# A nanobody against an Acinetobacter HxlR-type protein

A glutamate stands on a helix near the C terminus of the target, an HTH hxlR-type domain-containing protein from Acinetobacter, and the starting nanobody surrounds it with hydrogen-bonding side chains. Every structure here, and every gain, loss or tie in binding, is calculated rather than measured.

Target sequence: MSKNYQKLEDVIGCKWSVSVLLAVATGINRPGMLEKHIDGISTKVLSERLRKLTVYGLLDKHSFAEIPPRTEYTLTLLGKKLISIIQQIHELDANSTDIH

Starting nanobody: QVQLQESGGGLEQPGGSLRLSCATSGVNLKDYTVGWYRQAPGKQRELVATFYVLESINYADFVEGRFTISRDNAKNTVYLQMNGLRPEDTAVYYCHALDLLKPFGDRERYWGQGTQVTVSS

Structure prediction before any mutation:
């Protein structure tokens, strides 16, 4: 089992990681805005997930040395490919299929 | 708060064309996966076309290049251009939206009330 496969499996099985990826995919790229728009996420969970997704190579972190400092996140190519897979999973759910 | 209303269905001949529209309100379309499903009497609802985030598009195999999904974010409207209609395309067509900003287990799907498409010779 490749290390990349294990990382992807970990992300898909974590609702907050999926929610953060999807929010970034919609164009929300700053931590404060992500916290505001992802319903129910805490600052601690968001920070931890952003770090993990960056370490996994699914997000790129961009730091801007301005006052106050600004941080933005964007999807990598791998992140975009994973989003495509996640959306197909959502389609399976939409068919009202009884999956146990 | 989110509302979807389909229009543009009707009666058409085989080989004809229809354009379905889904007017949305209470949404920013970029924050949603939007698409079209259909259901014929006695059959399960099935995907027709989905407009994913990042502008990726998925079509069901039976579409065979005959239908085109599009959206106009300024008008908050999703379209399905249906060409080369066949009798087997007869169904109620539903607009669908999935909110991408809610957590996975808490996310609600939104459905319109449907528009009837009937293809008969």
């Amino acid at each position: 089992m490749s290390k990349n496969y294990q990382k992807l499996e970990d992300v898909i099985g974590c609702k907050w990681s999926v929610s953060v990826l999807l929010a970034v995919a919609t164009g929300i790229n700053r931590p404060g805005m992500l916290e505001k728009h992802i319903d129910g996420i805490s600052t601690k969970v968001l920070s931890e997930r952003l770090r993990k997704l960056t370490v996994y190579g699914l997000l790129d972190k961009h730091s801007f040395a301005e006052i106050p400092p600004r941080t933005e996140y964007t999807l990598t190519l791998l992140g975009k490919k994973l989003i495509s897979i996640i959306q197909q999973i959502h389609e399976l759910d939409a068919n009202s299929t009884d999956i146990h | 708060q989110v509302q979807l209303q389909e229009s543009g269905g009707g009666l058409e001949q085989p080989g004809g064309s229809l354009r379905l529209s889904c007017a949305t309100s209470g949404v920013n379309l970029k924050d949603y996966t939007v698409g079209w499903y259909r259901q014929a009497p006695g059959k399960q609802r099935e995907l027709v076309a989905t407009f994913y985030v990042l502008e990726s598009i998925n079509y069901a195999d039976f579409v065979e290049g005959r239908f085109t999904i599009s959206r106009d974010n300024a008008k908050n409207t999703v379209y399905l251009q249906m060409n080369g209609l066949r009798p087997e395309d007869t169904a109620v067509y539903y607009c669908h939206a999935l909110d991408l900003l809610k957590p996975f287990g808490d996310r609600e799907r939104y459905w319109g009330q449907g528009t009837q498409v009937t293809v008969s010779s």

Residues are numbered sequentially along each chain, not by an antibody scheme. The glutamate is target E91, which the binder approaches with CDR2. The binder's CDR3 spreads from target K15 and L22 to H90 and D93, while its framework covers target A94. Each candidate carries one mutation and is compared with the baseline, the best design so far.

## T50→H

Binder T50, in CDR2, hydrogen-bonds to target E91. With histidine in its place, computed binding goes down. No reliable pose emerges, so the new contacts are unknown. The imidazole ring may be too bulky for a spot that a small hydroxyl serves.

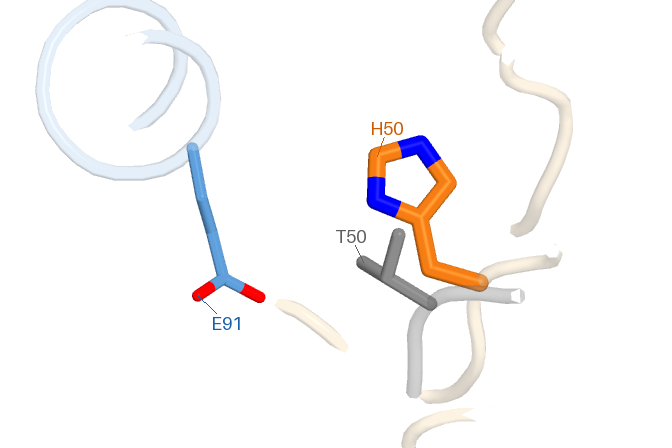
T50→H beside target E91, with the old side chain in gray, the new one in orange and target residues in blue. These views use one predicted model apiece and draw its polar contacts as dashes; the text counts only contacts that most of the models share.

## N58→Q

Binder N58, also in CDR2, donates a hydrogen bond to the same glutamate. Glutamine is disfavored by the calculation, and the complex cannot be modelled with confidence. The amide is retained but sits a carbon farther out, which may spoil its geometry with nothing offered in return.

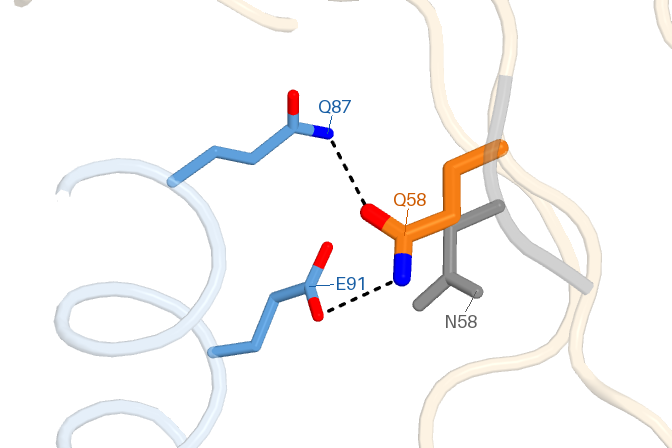
N58→Q with target Q87 and E91.

## N58→K

Lysine now replaces the asparagine that hydrogen-bonds to target E91. This candidate is expected to be a stronger binder and becomes the baseline. K58 lies against E91 and forms a salt bridge with it. Since the neutral glutamine gave no benefit, charge is a likelier explanation than length.

The neighbors adjust too. Binder Y52 moves its hydrogen bond from target E91 to H90 and touches I83, and the backbone of binder L101 bonds to target S19. Binder V53 loses its backbone bond to target Q87, and binder L100 leaves target T26.

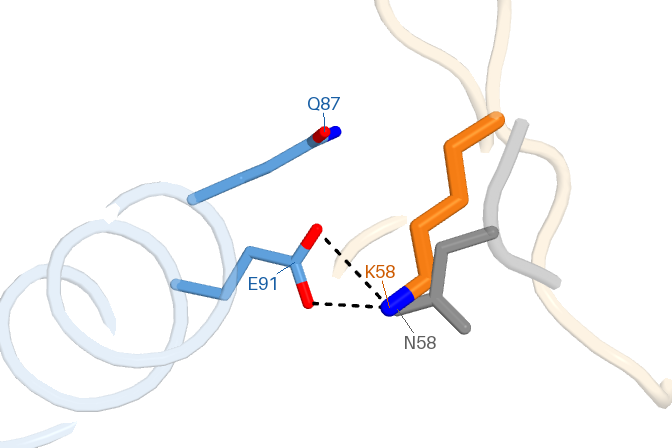
N58→K with target Q87 and E91.

## L54→N

Binder L54, in CDR2, rests on target A25, L75 and K80. Computed binding falls sharply with asparagine, and no dependable pose is found. Alanine, leucine and the hydrocarbon stem of a lysine make a largely nonpolar surface, where an amide would probably give up water without finding good partners.

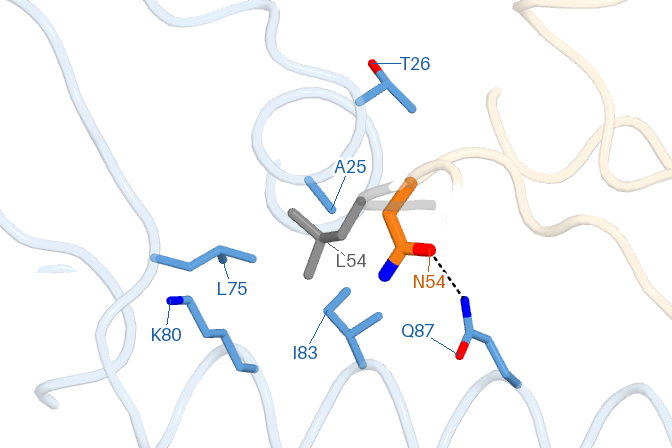
L54→N among target A25, T26, L75, K80, I83 and Q87.

## R107→Y

In the baseline, R107 of the binder's CDR3 forms a salt bridge with target D93. Tyrosine leaves computed binding about level, and K58 remains the only mutation kept. The ring lies against target H90 and D93, and the hydroxyl bonds to D93. Either these contacts replace the salt bridge or the bridge is worth little.

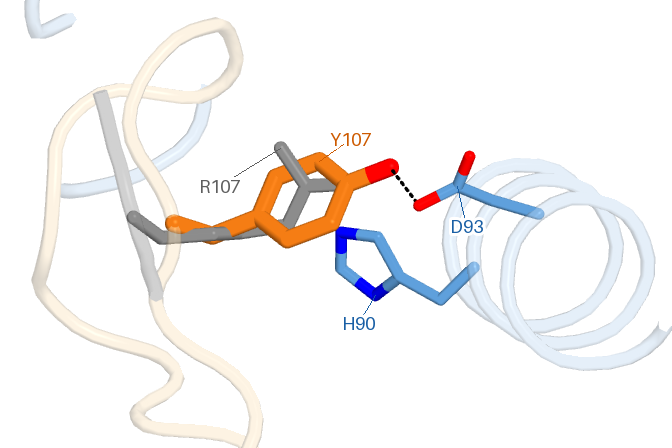
R107→Y with target H90 and D93.

## P103→D

Binder P103, in CDR3, sits against target K15 and W16. The calculation disfavors aspartate here. D103 still touches both and adds a hydrogen bond to the W16 backbone, while binder K58 lies less closely against target E91. The new bond may not repay the loss of proline's rigidity and the cost of putting a charge against a tryptophan.

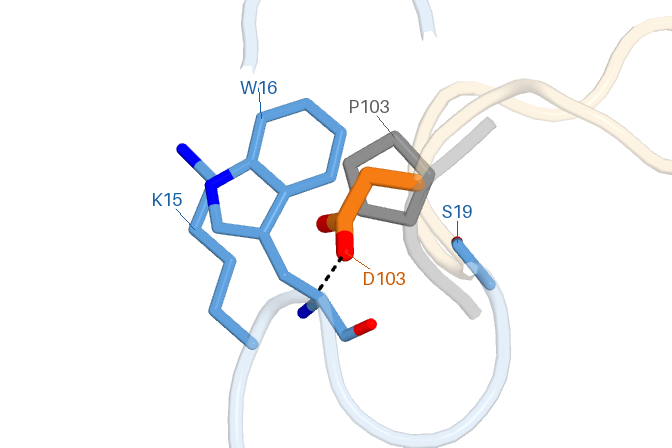
P103→D with target K15, W16 and S19.

## K102→T

Binder K102, in CDR3, hydrogen-bonds to target S19 through its backbone. The threonine candidate is expected to be a weaker binder. That bond survives, so the local contacts do not explain the result. Farther away, binder Y52 releases target I83 and H90, and binder K58 loosens against E91. A β-branched residue might alter the loop's shape, or the lysine's charge might help at long range.

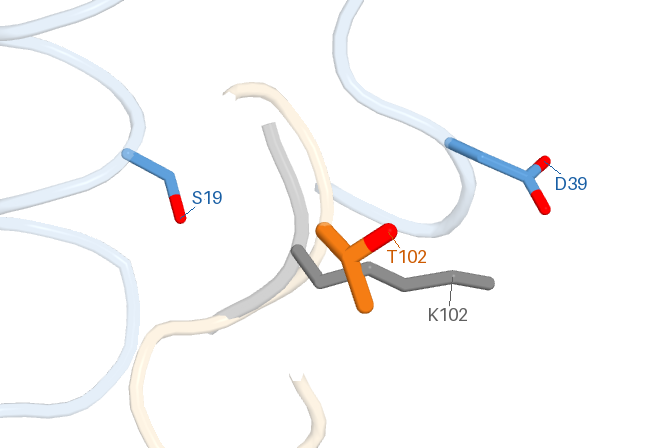
K102→T with target S19 and D39.

## V53→F

Binder V53, in CDR2, touches target L22 and A25 in the baseline. Phenylalanine brings computed binding down. The ring reaches target L22, I83 and Q87 but leaves A25, and the adjacent binder L54 comes away from target L75. A large, rigid ring probably displaces the loop from its seat.

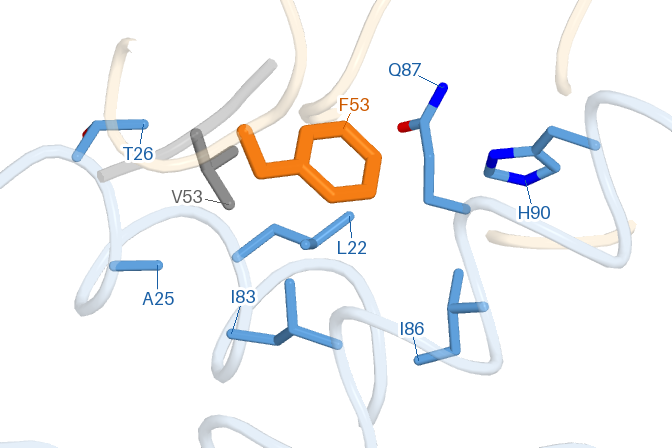
V53→F among target L22, A25, T26, I83, I86, Q87 and H90.

## R107→V

Valine takes the place of the binder arginine paired with target D93. The calculation shows no clear preference, and the baseline stands. V107 only grazes target H90 and D93. With arginine, tyrosine and valine all faring alike, this salt bridge appears dispensable, perhaps because binder R109 also pairs with D93.

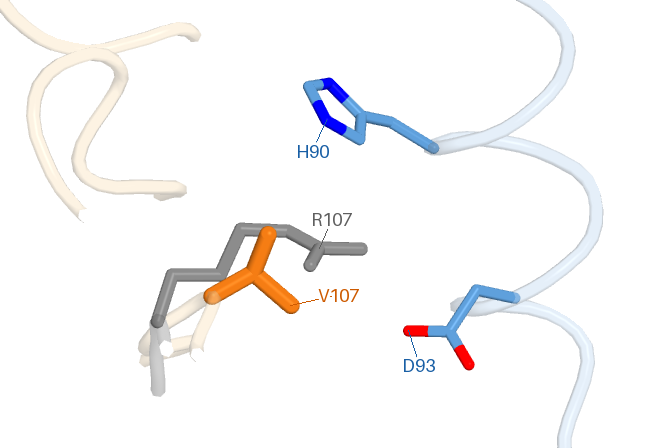
R107→V with target H90 and D93.

## D106→F

Binder D106, in CDR3, has no lasting contact with the target. Phenylalanine is disfavored by the calculation. It merely brushes target K15, and the contacts offer no clear cause. A plausible cost is a nonpolar ring left in solvent, where aspartate is comfortable.

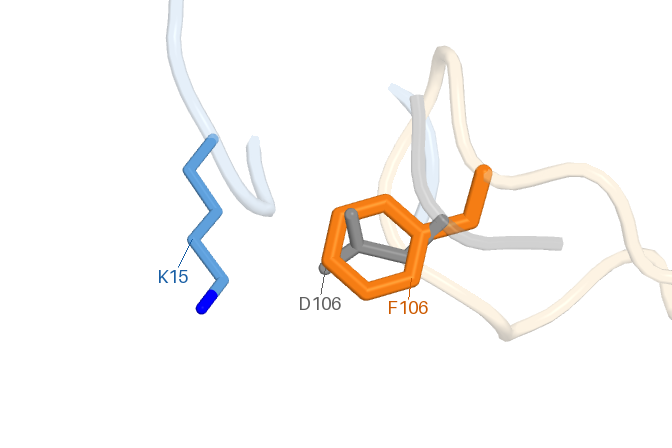
D106→F near target K15.

## K58→R

Binder K58 lies along target E91 and forms a salt bridge with it. Arginine is expected to bind about as well, so lysine stays. R58 keeps the salt bridge with less close packing, and binder Y52 returns its hydrogen bond to E91. The tie supports the idea that positive charge matters more here than the shape of the group carrying it.

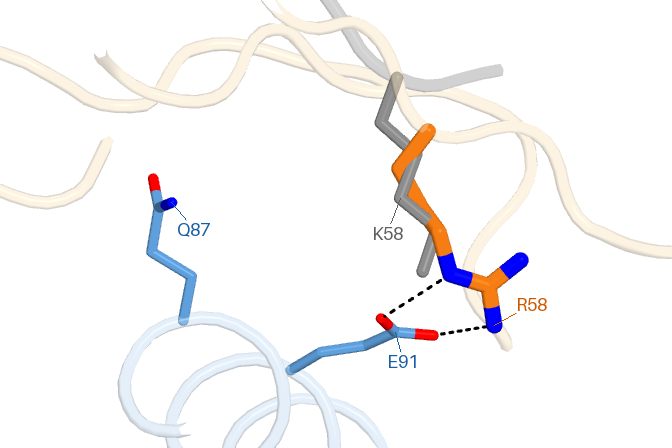
K58→R with target Q87 and E91.

## L101→I

Binder L101, in CDR3, nestles against target A23 and H37, with its backbone bonded to S19. On switching to isoleucine, computed binding drops. I101 keeps all of these contacts and adds target I38, so the loss is not evident from what it touches. Branching next to the backbone may strain the loop.

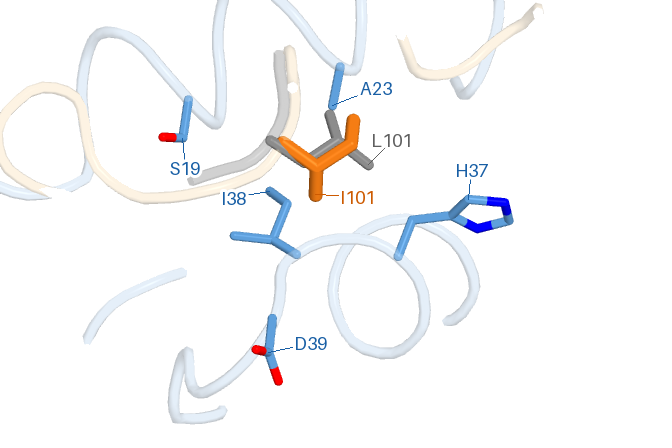
L101→I among target S19, A23, H37, I38 and D39.

## Y52→R

In the baseline, Y52 of the binder's CDR2 leans on target I83 and Q87 and hydrogen-bonds to H90. Arginine is favored by the calculation and is carried forward alongside K58. R52 lies along Q87 and forms a salt bridge with target E91, against which binder T50 now packs.

Binder K58 loses its hold on E91, and binder L101 its backbone bond to S19. The salt bridge has therefore changed hands, and the gain suggests that position 52 is the better place from which to make it.

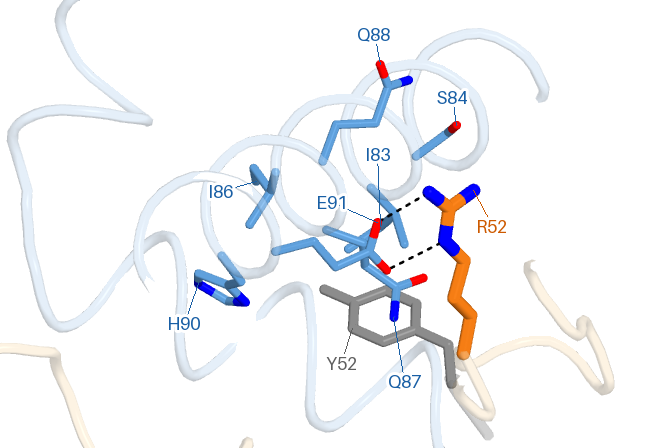
Y52→R among target I83, S84, I86, Q87, Q88, H90 and E91.

## V53→L

Binder V53 now touches target A25, and its backbone again bonds to Q87. Leucine makes little difference to computed binding and is not kept. L53 preserves both interactions and extends its packing to target T26, I83 and Q87, but binder L100 slips off target L22. The gains and the loss may cancel. The position seems to accept a larger aliphatic group more readily than a phenyl ring.

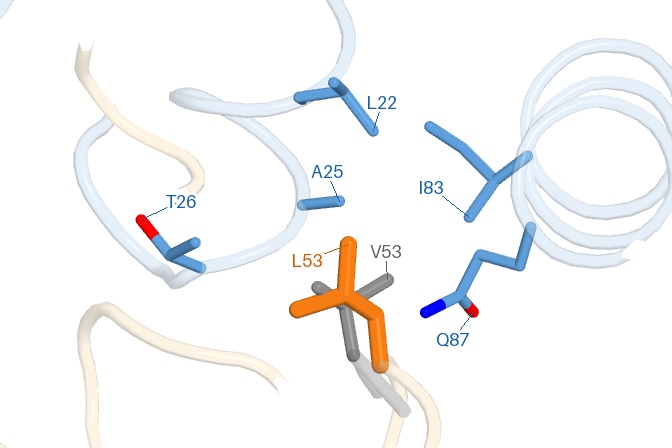
V53→L among target L22, A25, T26, I83 and Q87.

## D31→L

Binder D31, in CDR1, only skims target T26 and H37. With leucine, computed binding goes up, and L31 joins R52 and K58 in the baseline. L31 packs against T26, binder H96 meets target A94, and the backbone of binder L101 regains target S19. The likely benefit is that a nonpolar side chain can cover the threonine's methyl group, whereas the carboxylate had no real partner.

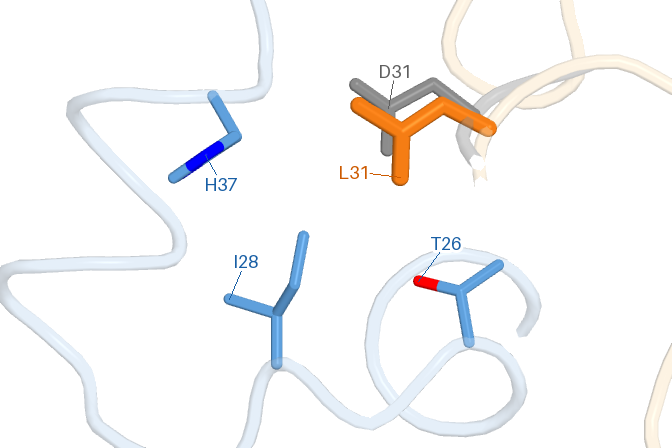
D31→L with target T26, I28 and H37.

## R52→Y

Binder R52, which runs along target Q87 to pair with E91, reverts to tyrosine. The result is expected to be a much weaker binder. Y52 still lies on Q87 and hydrogen-bonds to E91, and binder K58 resumes its salt bridge. However, binder T50 pulls away from E91, and binder H96 and W111 from target A94. Arginine apparently helps seat the wider interface in a way that K58 cannot replace.

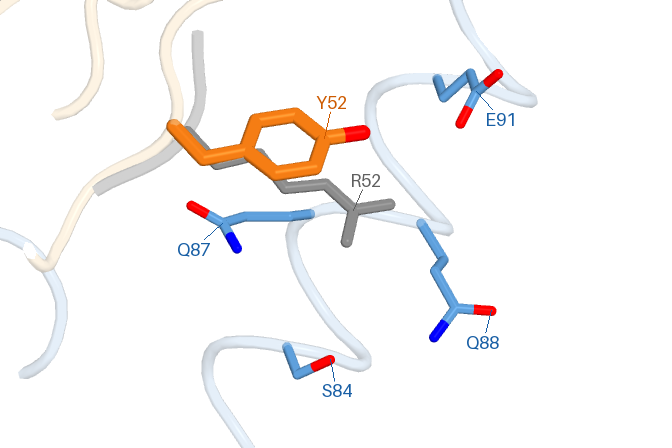
R52→Y with target S84, Q87, Q88 and E91.

## T33→S

Binder T33, in CDR1, has only a glancing contact with target Q87. Computed binding is essentially unchanged with serine, so the baseline holds. S33 makes no persistent contact, while binder R45 and Y94 pick up target I99 to no evident advantage. The threonine's methyl group seems to contribute little.

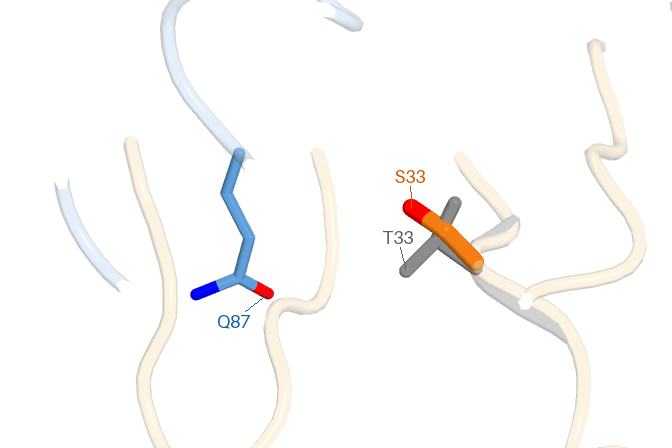
T33→S near target Q87.

## F104→M

Binder F104, in CDR3, covers target I12 and V18. The calculation neither favors nor disfavors methionine, and phenylalanine is retained. M104 keeps V18 but lets go of I12. A flexible nonpolar chain evidently suffices on this patch, so aromaticity is probably not required.

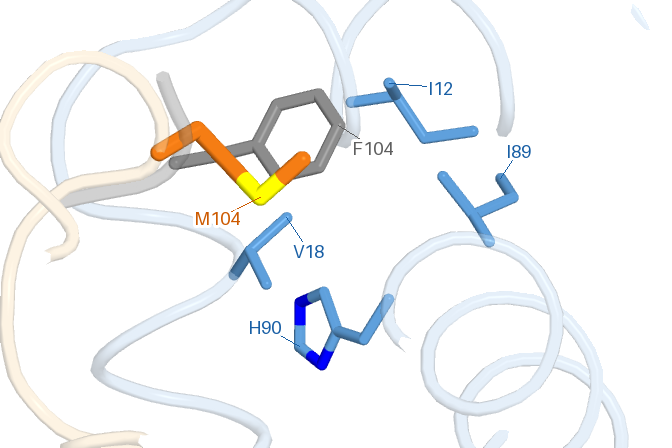
F104→M among target I12, V18, I89 and H90.

## L100→S

Binder L100, in CDR3, rests against target L22. Serine is strongly disfavored by the calculation. S100 scarcely reaches L22, and binder L31 loses target T26. Fresh contacts, from binder V53 to T26 and from binder R45 and Y94 to target I99, do not compensate. Removing the leucine probably leaves a gap over a hydrophobic surface that a small hydroxyl cannot fill.

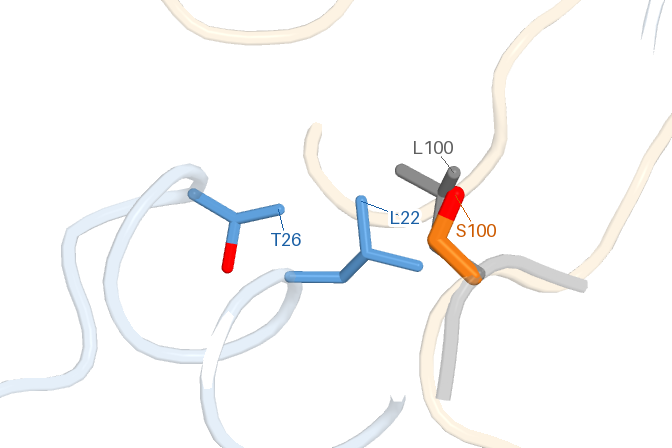
L100→S with target L22 and T26.

## The resulting design

The best design overall carries D31→L + Y52→R + N58→K. It is expected to be a much stronger binder than the starting nanobody, and its interface is modelled with confidence.

Final nanobody: QVQLQESGGGLEQPGGSLRLSCATSGVNLKLYTVGWYRQAPGKQRELVATFRVLESIKYADFVEGRFTISRDNAKNTVYLQMNGLRPEDTAVYYCHALDLLKPFGDRERYWGQGTQVTVSS

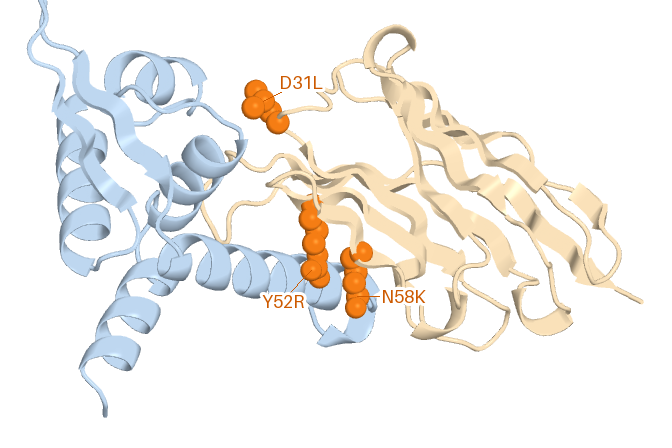
The final complex, with the target in pale blue, the binder in pale orange and the side chains that differ from the start as orange spheres.

## What this target wants from a binder

The predictions favor a positive charge facing target E91, best supplied by arginine at binder position 52, which also lies along target Q87. Lysine or arginine at position 58 helps while position 52 is tyrosine. Whether K58 still matters beside R52 is untested, and it has no steady target contact in the final model. At binder position 50, threonine is preferred to histidine.

On the nonpolar surfaces, the predictions favor leucines: binder L54 on target A25, L75 and K80, binder L100 on target L22, binder L101 on target A23 and H37, and binder L31 on target T26. Binder position 53 takes valine or leucine, and position 104 phenylalanine or methionine. Positions 33 and 107 tolerate the changes tried. Binder R109 on target D93 and the framework around target A94 also contribute contacts, but are never varied.

The largest predicted losses come from putting small polar residues at binder positions 54 and 100, or from returning R52 to tyrosine. The calculations also argue against phenylalanine at 53 or 106, and against disturbing the L101, K102 and P103 stretch of CDR3, where computed binding falls even when the local contacts are preserved or extended.